The target was small ribosomal subunit protein uS7 from Cytophaga hutchinsonii.

Target sequence: MRKAKPKKRYLLPDPKFSDTMVTKFVNSLMYDGKKSTAYSIFYDAVALVEKKTSESGLEVWKKALNNVSPQVEVRSRRVGGSTFQVPTEVRPDRKMALGMKWLINYARSRGEKTMTDKLAGEIISASKGEGAAVKKRDDVHRMAEANKAFSHFRF

Starting minibinder sequence: DEIRRYFKPALIELMGYLGQFNWSAAYEAARKYLKKAEEVGAEEYAEFFRDLIERLERILAERARQ

All structures and effects on binding described here were computed, and none was measured in a laboratory.

## Design 1: Leu18→Phe

Think of Leu18→Phe as a predicted downgrade to binding. Leu18, in the binder's first helix, rested against target Ala146, and the phenylalanine reached target Met143 and Phe150 as well. That helix gained other contacts, but binder Trp23, Asp51 and Leu52 lost theirs with target Arg142, Ala149 and Ala146, respectively. The larger ring may have shifted the fit. The starting design remained the baseline.

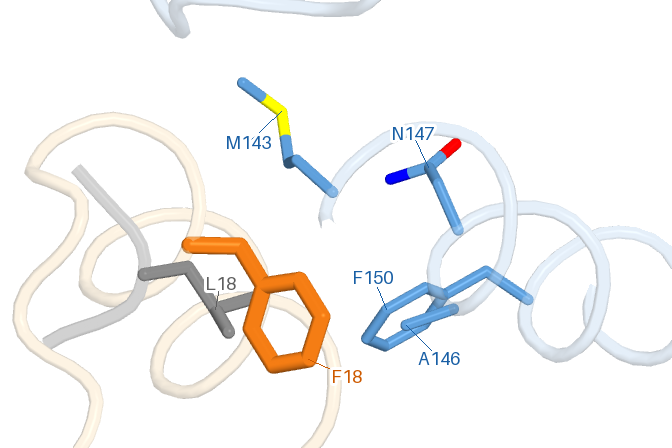
Leu18→Phe, with the old side chain in gray, the new one in orange and target Met143, Ala146, Asn147 and Phe150 in blue. Each close-up shows one of several predicted models, with close polar atoms joined by dashes; some don't hold up in repeat predictions, and the text doesn't count them.

## Design 2: Arg55→Tyr

For Arg55→Tyr, the computed result was a loss of binding relative to the baseline. Arg55, in the binder's third helix, had formed a salt bridge with target Glu145 and lain against Ala146 and Lys148. The variant could not be placed reliably, perhaps because tyrosine cannot supply that charge pairing.

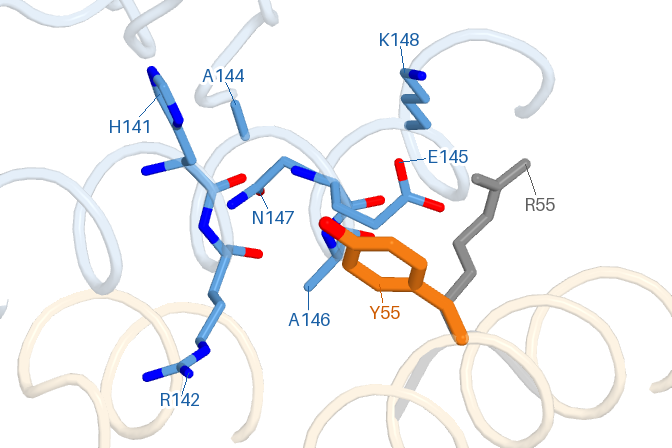
Arg55→Tyr, laid onto the earlier design's pose, with target residues including Glu145, Ala146 and Lys148.

## Design 3: Leu52→Phe

Taken on its own, Leu52→Phe appeared neutral for predicted binding. This third-helix position kept its contact with target Ala149 and traded Ala146 for Phe150, while binder Asp51 and Arg55 lost some contacts. The gains and losses may have cancelled, and leucine stayed.

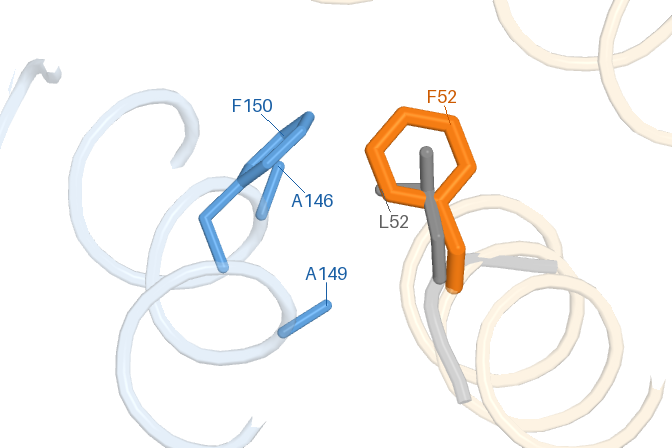
Leu52→Phe beside target Ala146, Ala149 and Phe150.

## Design 4: Ile59→Lys

The Ile59→Lys variant, set against the baseline, was predicted to be a far weaker binder. Ile59, further along the third helix, had leaned on target Arg142, whose hydrocarbon stem can accept a nonpolar neighbor. No dependable complex emerged with lysine, which plausibly spoiled a contact suited to an uncharged side chain.

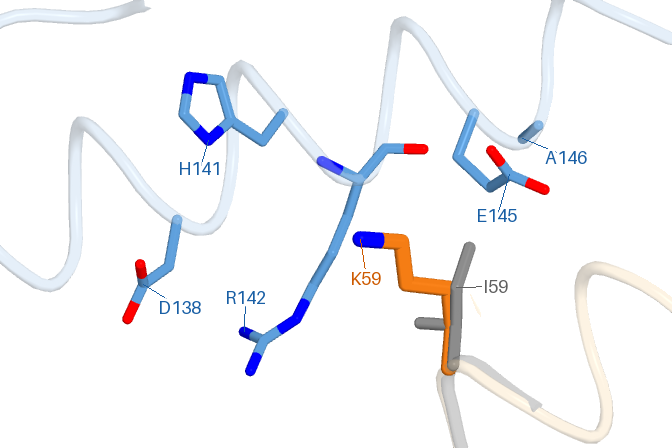
Ile59→Lys, superimposed on the earlier design's pose, with target residues including Arg142, Glu145 and Ala146.

## Design 5: Phe21→His

Phe21→His amounted to a large downgrade in modelled binding. Phe21, in the loop after the binder's first helix, had covered target Asp139 and Met143. The variant's placement was uncertain, but a smaller, more polar ring was probably a poorer partner for the methionine.

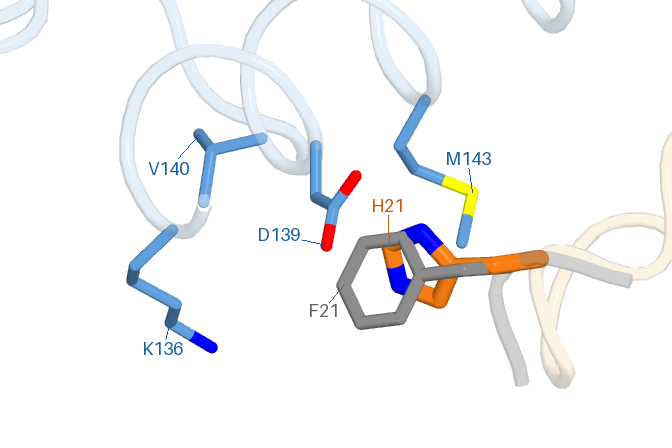
Phe21→His with target Lys136, Asp139, Val140 and Met143.

## Design 6: Arg55→Ala

With Arg55→Ala, the result was a large loss of predicted binding. Alanine had neither the charge to pair with target Glu145 nor arginine's reach toward Lys148, and the variant found no well-defined position. Since tyrosine had also fallen short, both length and positive charge seemed useful here, despite the like charge of target Lys148 nearby.

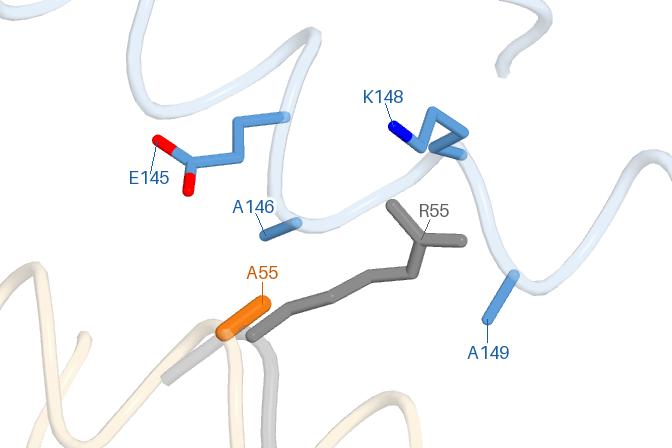
Arg55→Ala with target Glu145, Ala146, Lys148 and Ala149.

## Design 7: Leu18→Ser

By itself, Leu18→Ser appeared to disfavor binding strongly in the prediction. Serine removed most of the nonpolar bulk that had met target Ala146, and the modelled complex was too uncertain to read. Together with the phenylalanine result, this suggested a site suited to a medium-sized hydrophobic side chain.

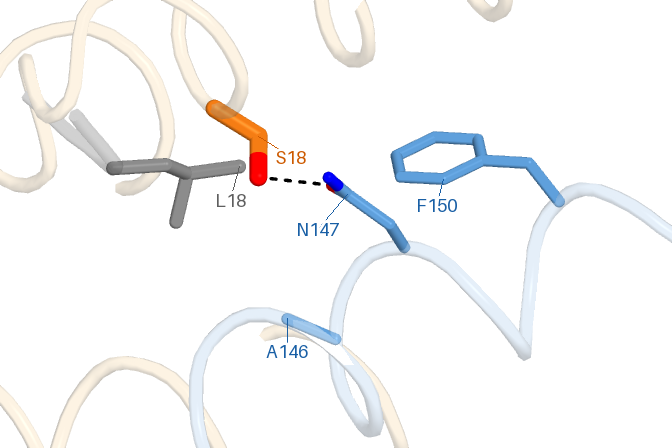
Leu18→Ser near target Ala146, Asn147 and Phe150.

## Design 8: Phe21→Lys

Compared with the baseline, the Phe21→Lys variant was computed to bind far more weakly. A flexible, charged chain replaced the ring over target Asp139 and Met143. Lysine could in principle have paired with the aspartate, but no convincing arrangement was found. As with histidine, the loss of hydrophobic surface was the likely cost.

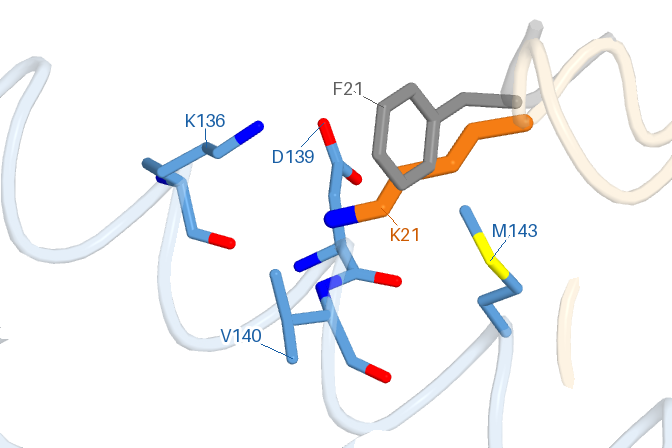
Phe21→Lys, laid onto the earlier design's pose, with target Lys136, Asp139, Val140 and Met143.

## Design 9: Arg63→Gln

Think of Arg63→Gln as a neutral substitution for predicted binding. Arg63, near the end of the third helix, formed a salt bridge with target Asp139 but also lay against the positively charged target Arg142. Glutamine only grazed Arg142, so an attraction and a repulsion may have disappeared together. The substitution was not kept.

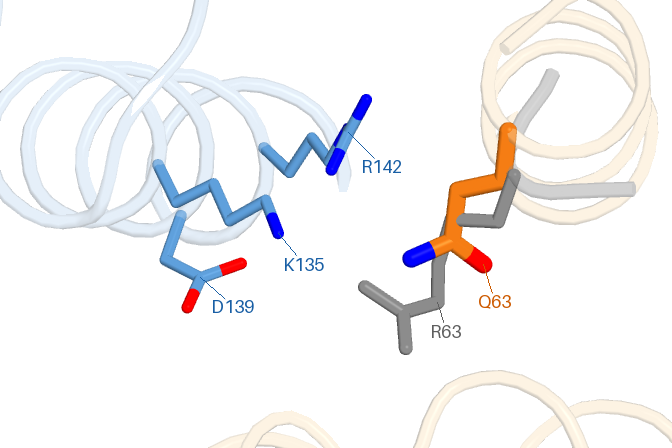
Arg63→Gln with target Lys135, Asp139 and Arg142.

## Design 10: Asp51→Ile

For Asp51→Ile, modelled binding fell far below the baseline. Asp51, in the third helix, had touched target Ala149, and the variant could not be positioned with any certainty. An alanine neighbor would ordinarily suit isoleucine, so that contact did not explain the loss.

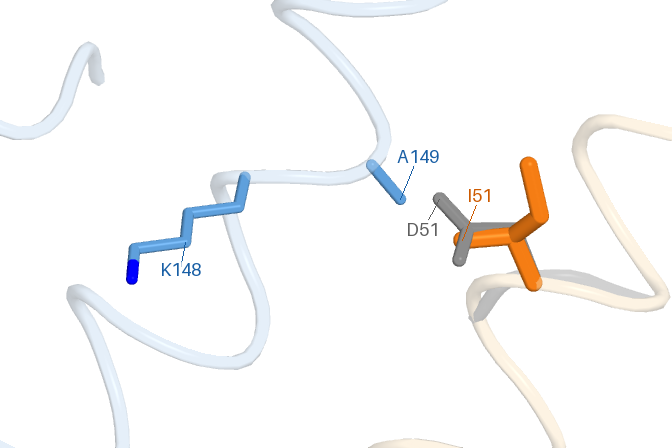
Asp51→Ile beside target Lys148 and Ala149.

## Design 11: Ile59→Glu

Taken alone, Ile59→Glu was predicted to disfavor binding strongly. Glutamate might have paired with target Arg142, where the isoleucine had rested, yet no reliable complex resulted. With both charges faring badly, this position seemed to depend on nonpolar contact.

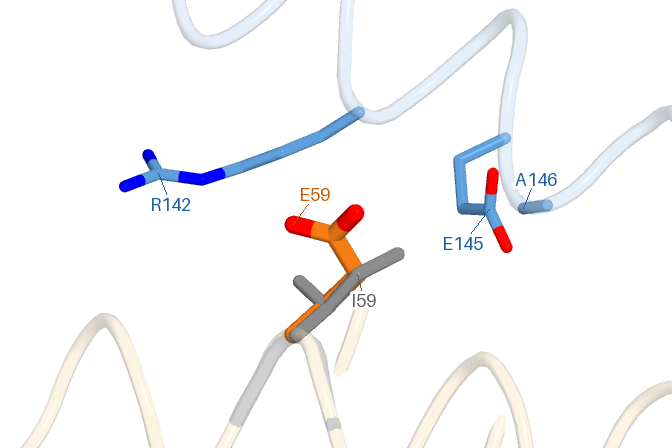
Ile59→Glu, superimposed on the earlier design's pose, with target Arg142, Glu145 and Ala146.

## Design 12: Trp23→Phe

The Trp23→Phe variant, set against the baseline, was predicted to be a stronger binder. In the second helix, phenylalanine kept tryptophan's contacts with target Arg142 and Met143, while binder Phe21 now also reached target Val140. The smaller ring may have let the adjoining loop settle closer. This design became the baseline.

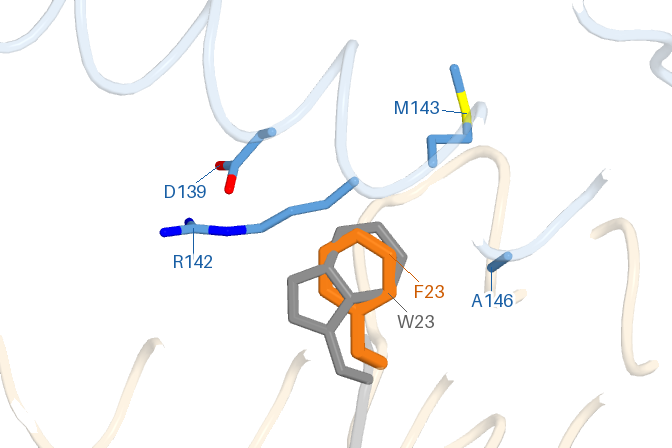
Trp23→Phe with target Asp139, Arg142, Met143 and Ala146.

## Design 13: Arg63→Met

Arg63→Met was an upgrade to computed binding. In the new baseline, binder Arg63 no longer bridged to target Asp139 but still lay against the like-charged Arg142. Methionine preserved that contact without the charge, whereas glutamine had scarcely made it, which may explain their different outcomes. Binder Ile59 also gained contact with target Glu145, while binder Arg55 left target Ala146. Met63 joined Phe23 in the baseline.

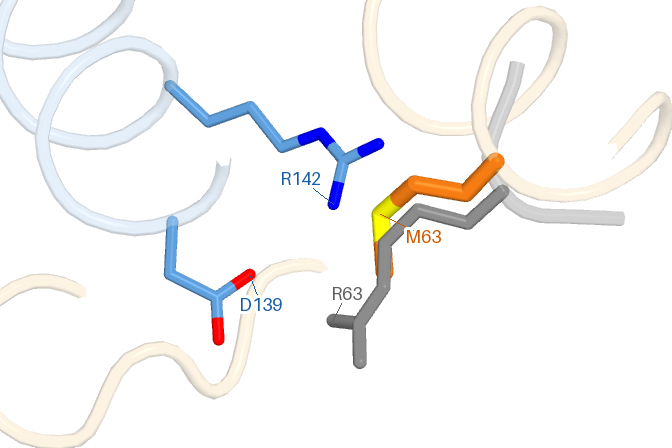
Arg63→Met beside target Asp139 and Arg142.

## Design 14: Leu18→Thr

For Leu18→Thr, the predicted result was a loss of binding against the baseline. Threonine exchanged leucine's contact with target Ala146 for a hydrogen bond to target Asn147. Binder Glu44 and Arg55 also picked up target Phe153 and Ala146, respectively. These additions apparently did not make up for leucine's hydrophobic fit.

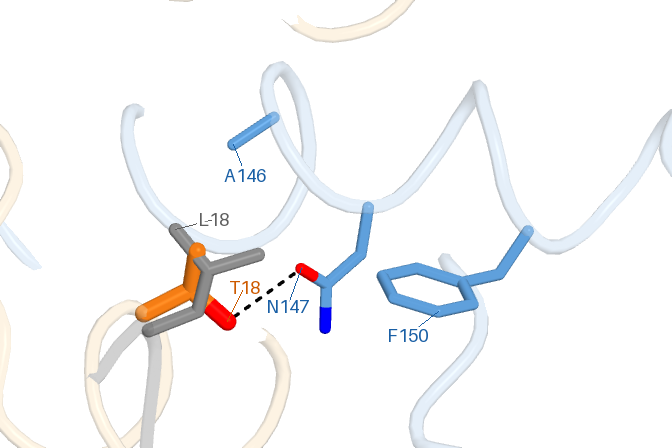
Leu18→Thr with target Ala146, Asn147 and Phe150.

## Design 15: Asp51→Leu

On its own, Asp51→Leu appeared to disfavor modelled binding heavily. Leucine only brushed target Ala149, and the salt bridge between binder Arg58 and target Glu145 disappeared. Aspartate may have helped organize the arginines along its own helix, which would also fit the isoleucine result, though the contacts did not establish this.

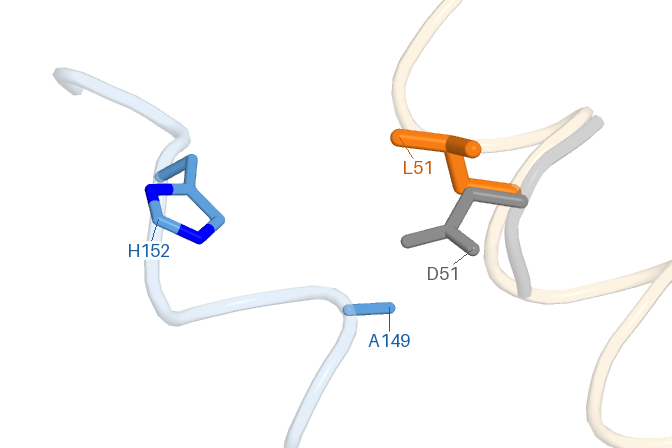
Asp51→Leu near target Ala149 and His152.

## Design 16: Arg4→Tyr

The Arg4→Tyr variant was predicted to bind about as well as the baseline. Arg4, early in the first helix, made only glancing contact with target Phe155. Tyrosine lay against that ring and formed a hydrogen bond to target Ser82. These added contacts brought no clear benefit, and the substitution was not kept.

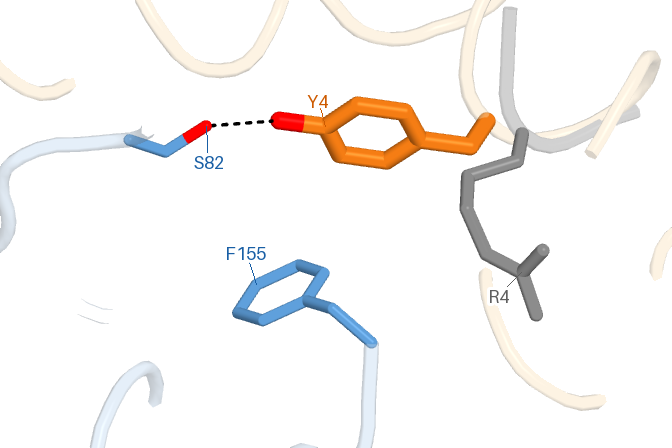
Arg4→Tyr with target Ser82 and Phe155.

## The final design and the target's preferences

The best design was Trp23→Phe + Arg63→Met. It was predicted to bind far better than the starting design, and its interface was modelled with confidence.

Final sequence: DEIRRYFKPALIELMGYLGQFNFSAAYEAARKYLKKAEEVGAEEYAEFFRDLIERLERILAEMARQ

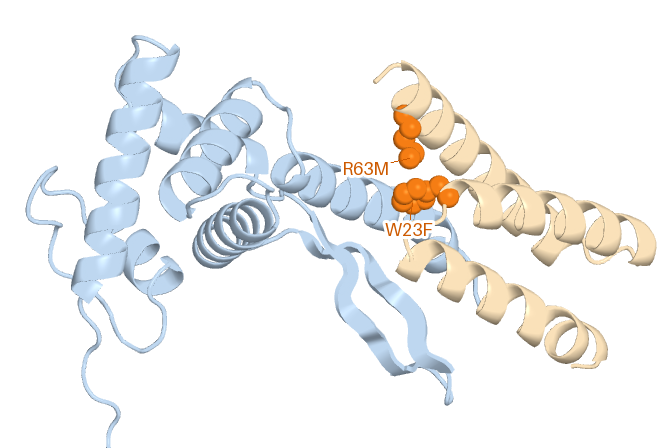
The whole final complex, with the target in pale blue, the binder in pale orange and the side chains of Trp23→Phe + Arg63→Met as orange spheres.

The predictions favored a largely hydrophobic binder surface along the target's helical stretch from Asp139 to Phe150. Binder Leu11, Met15, Tyr45 and Phe48, none of them varied, together engaged target Phe84, Phe150, Phe153 and Phe155. Opposite target Ala146 and Ala149, leucine was preferred at binder position 18, while position 52 accepted leucine or phenylalanine. Around target Met143, phenylalanine did best at both 21 and 23. Against target Arg142, the predictions favored nonpolar side chains, with isoleucine at 59 and methionine at 63.

Charge pairs bordered this surface, with binder Arg55 and Arg58 meeting target Glu145, and binder Glu62 meeting target Arg142. Of these, only Arg55 was varied, and the predictions favored keeping it, along with Asp51. They disfavored small polar residues or a bulky ring at binder position 18, polar or charged residues at 21, either charge at 59, and branched hydrophobic residues at 51. Extra contacts or a new hydrogen bond did not by themselves ensure better predicted binding.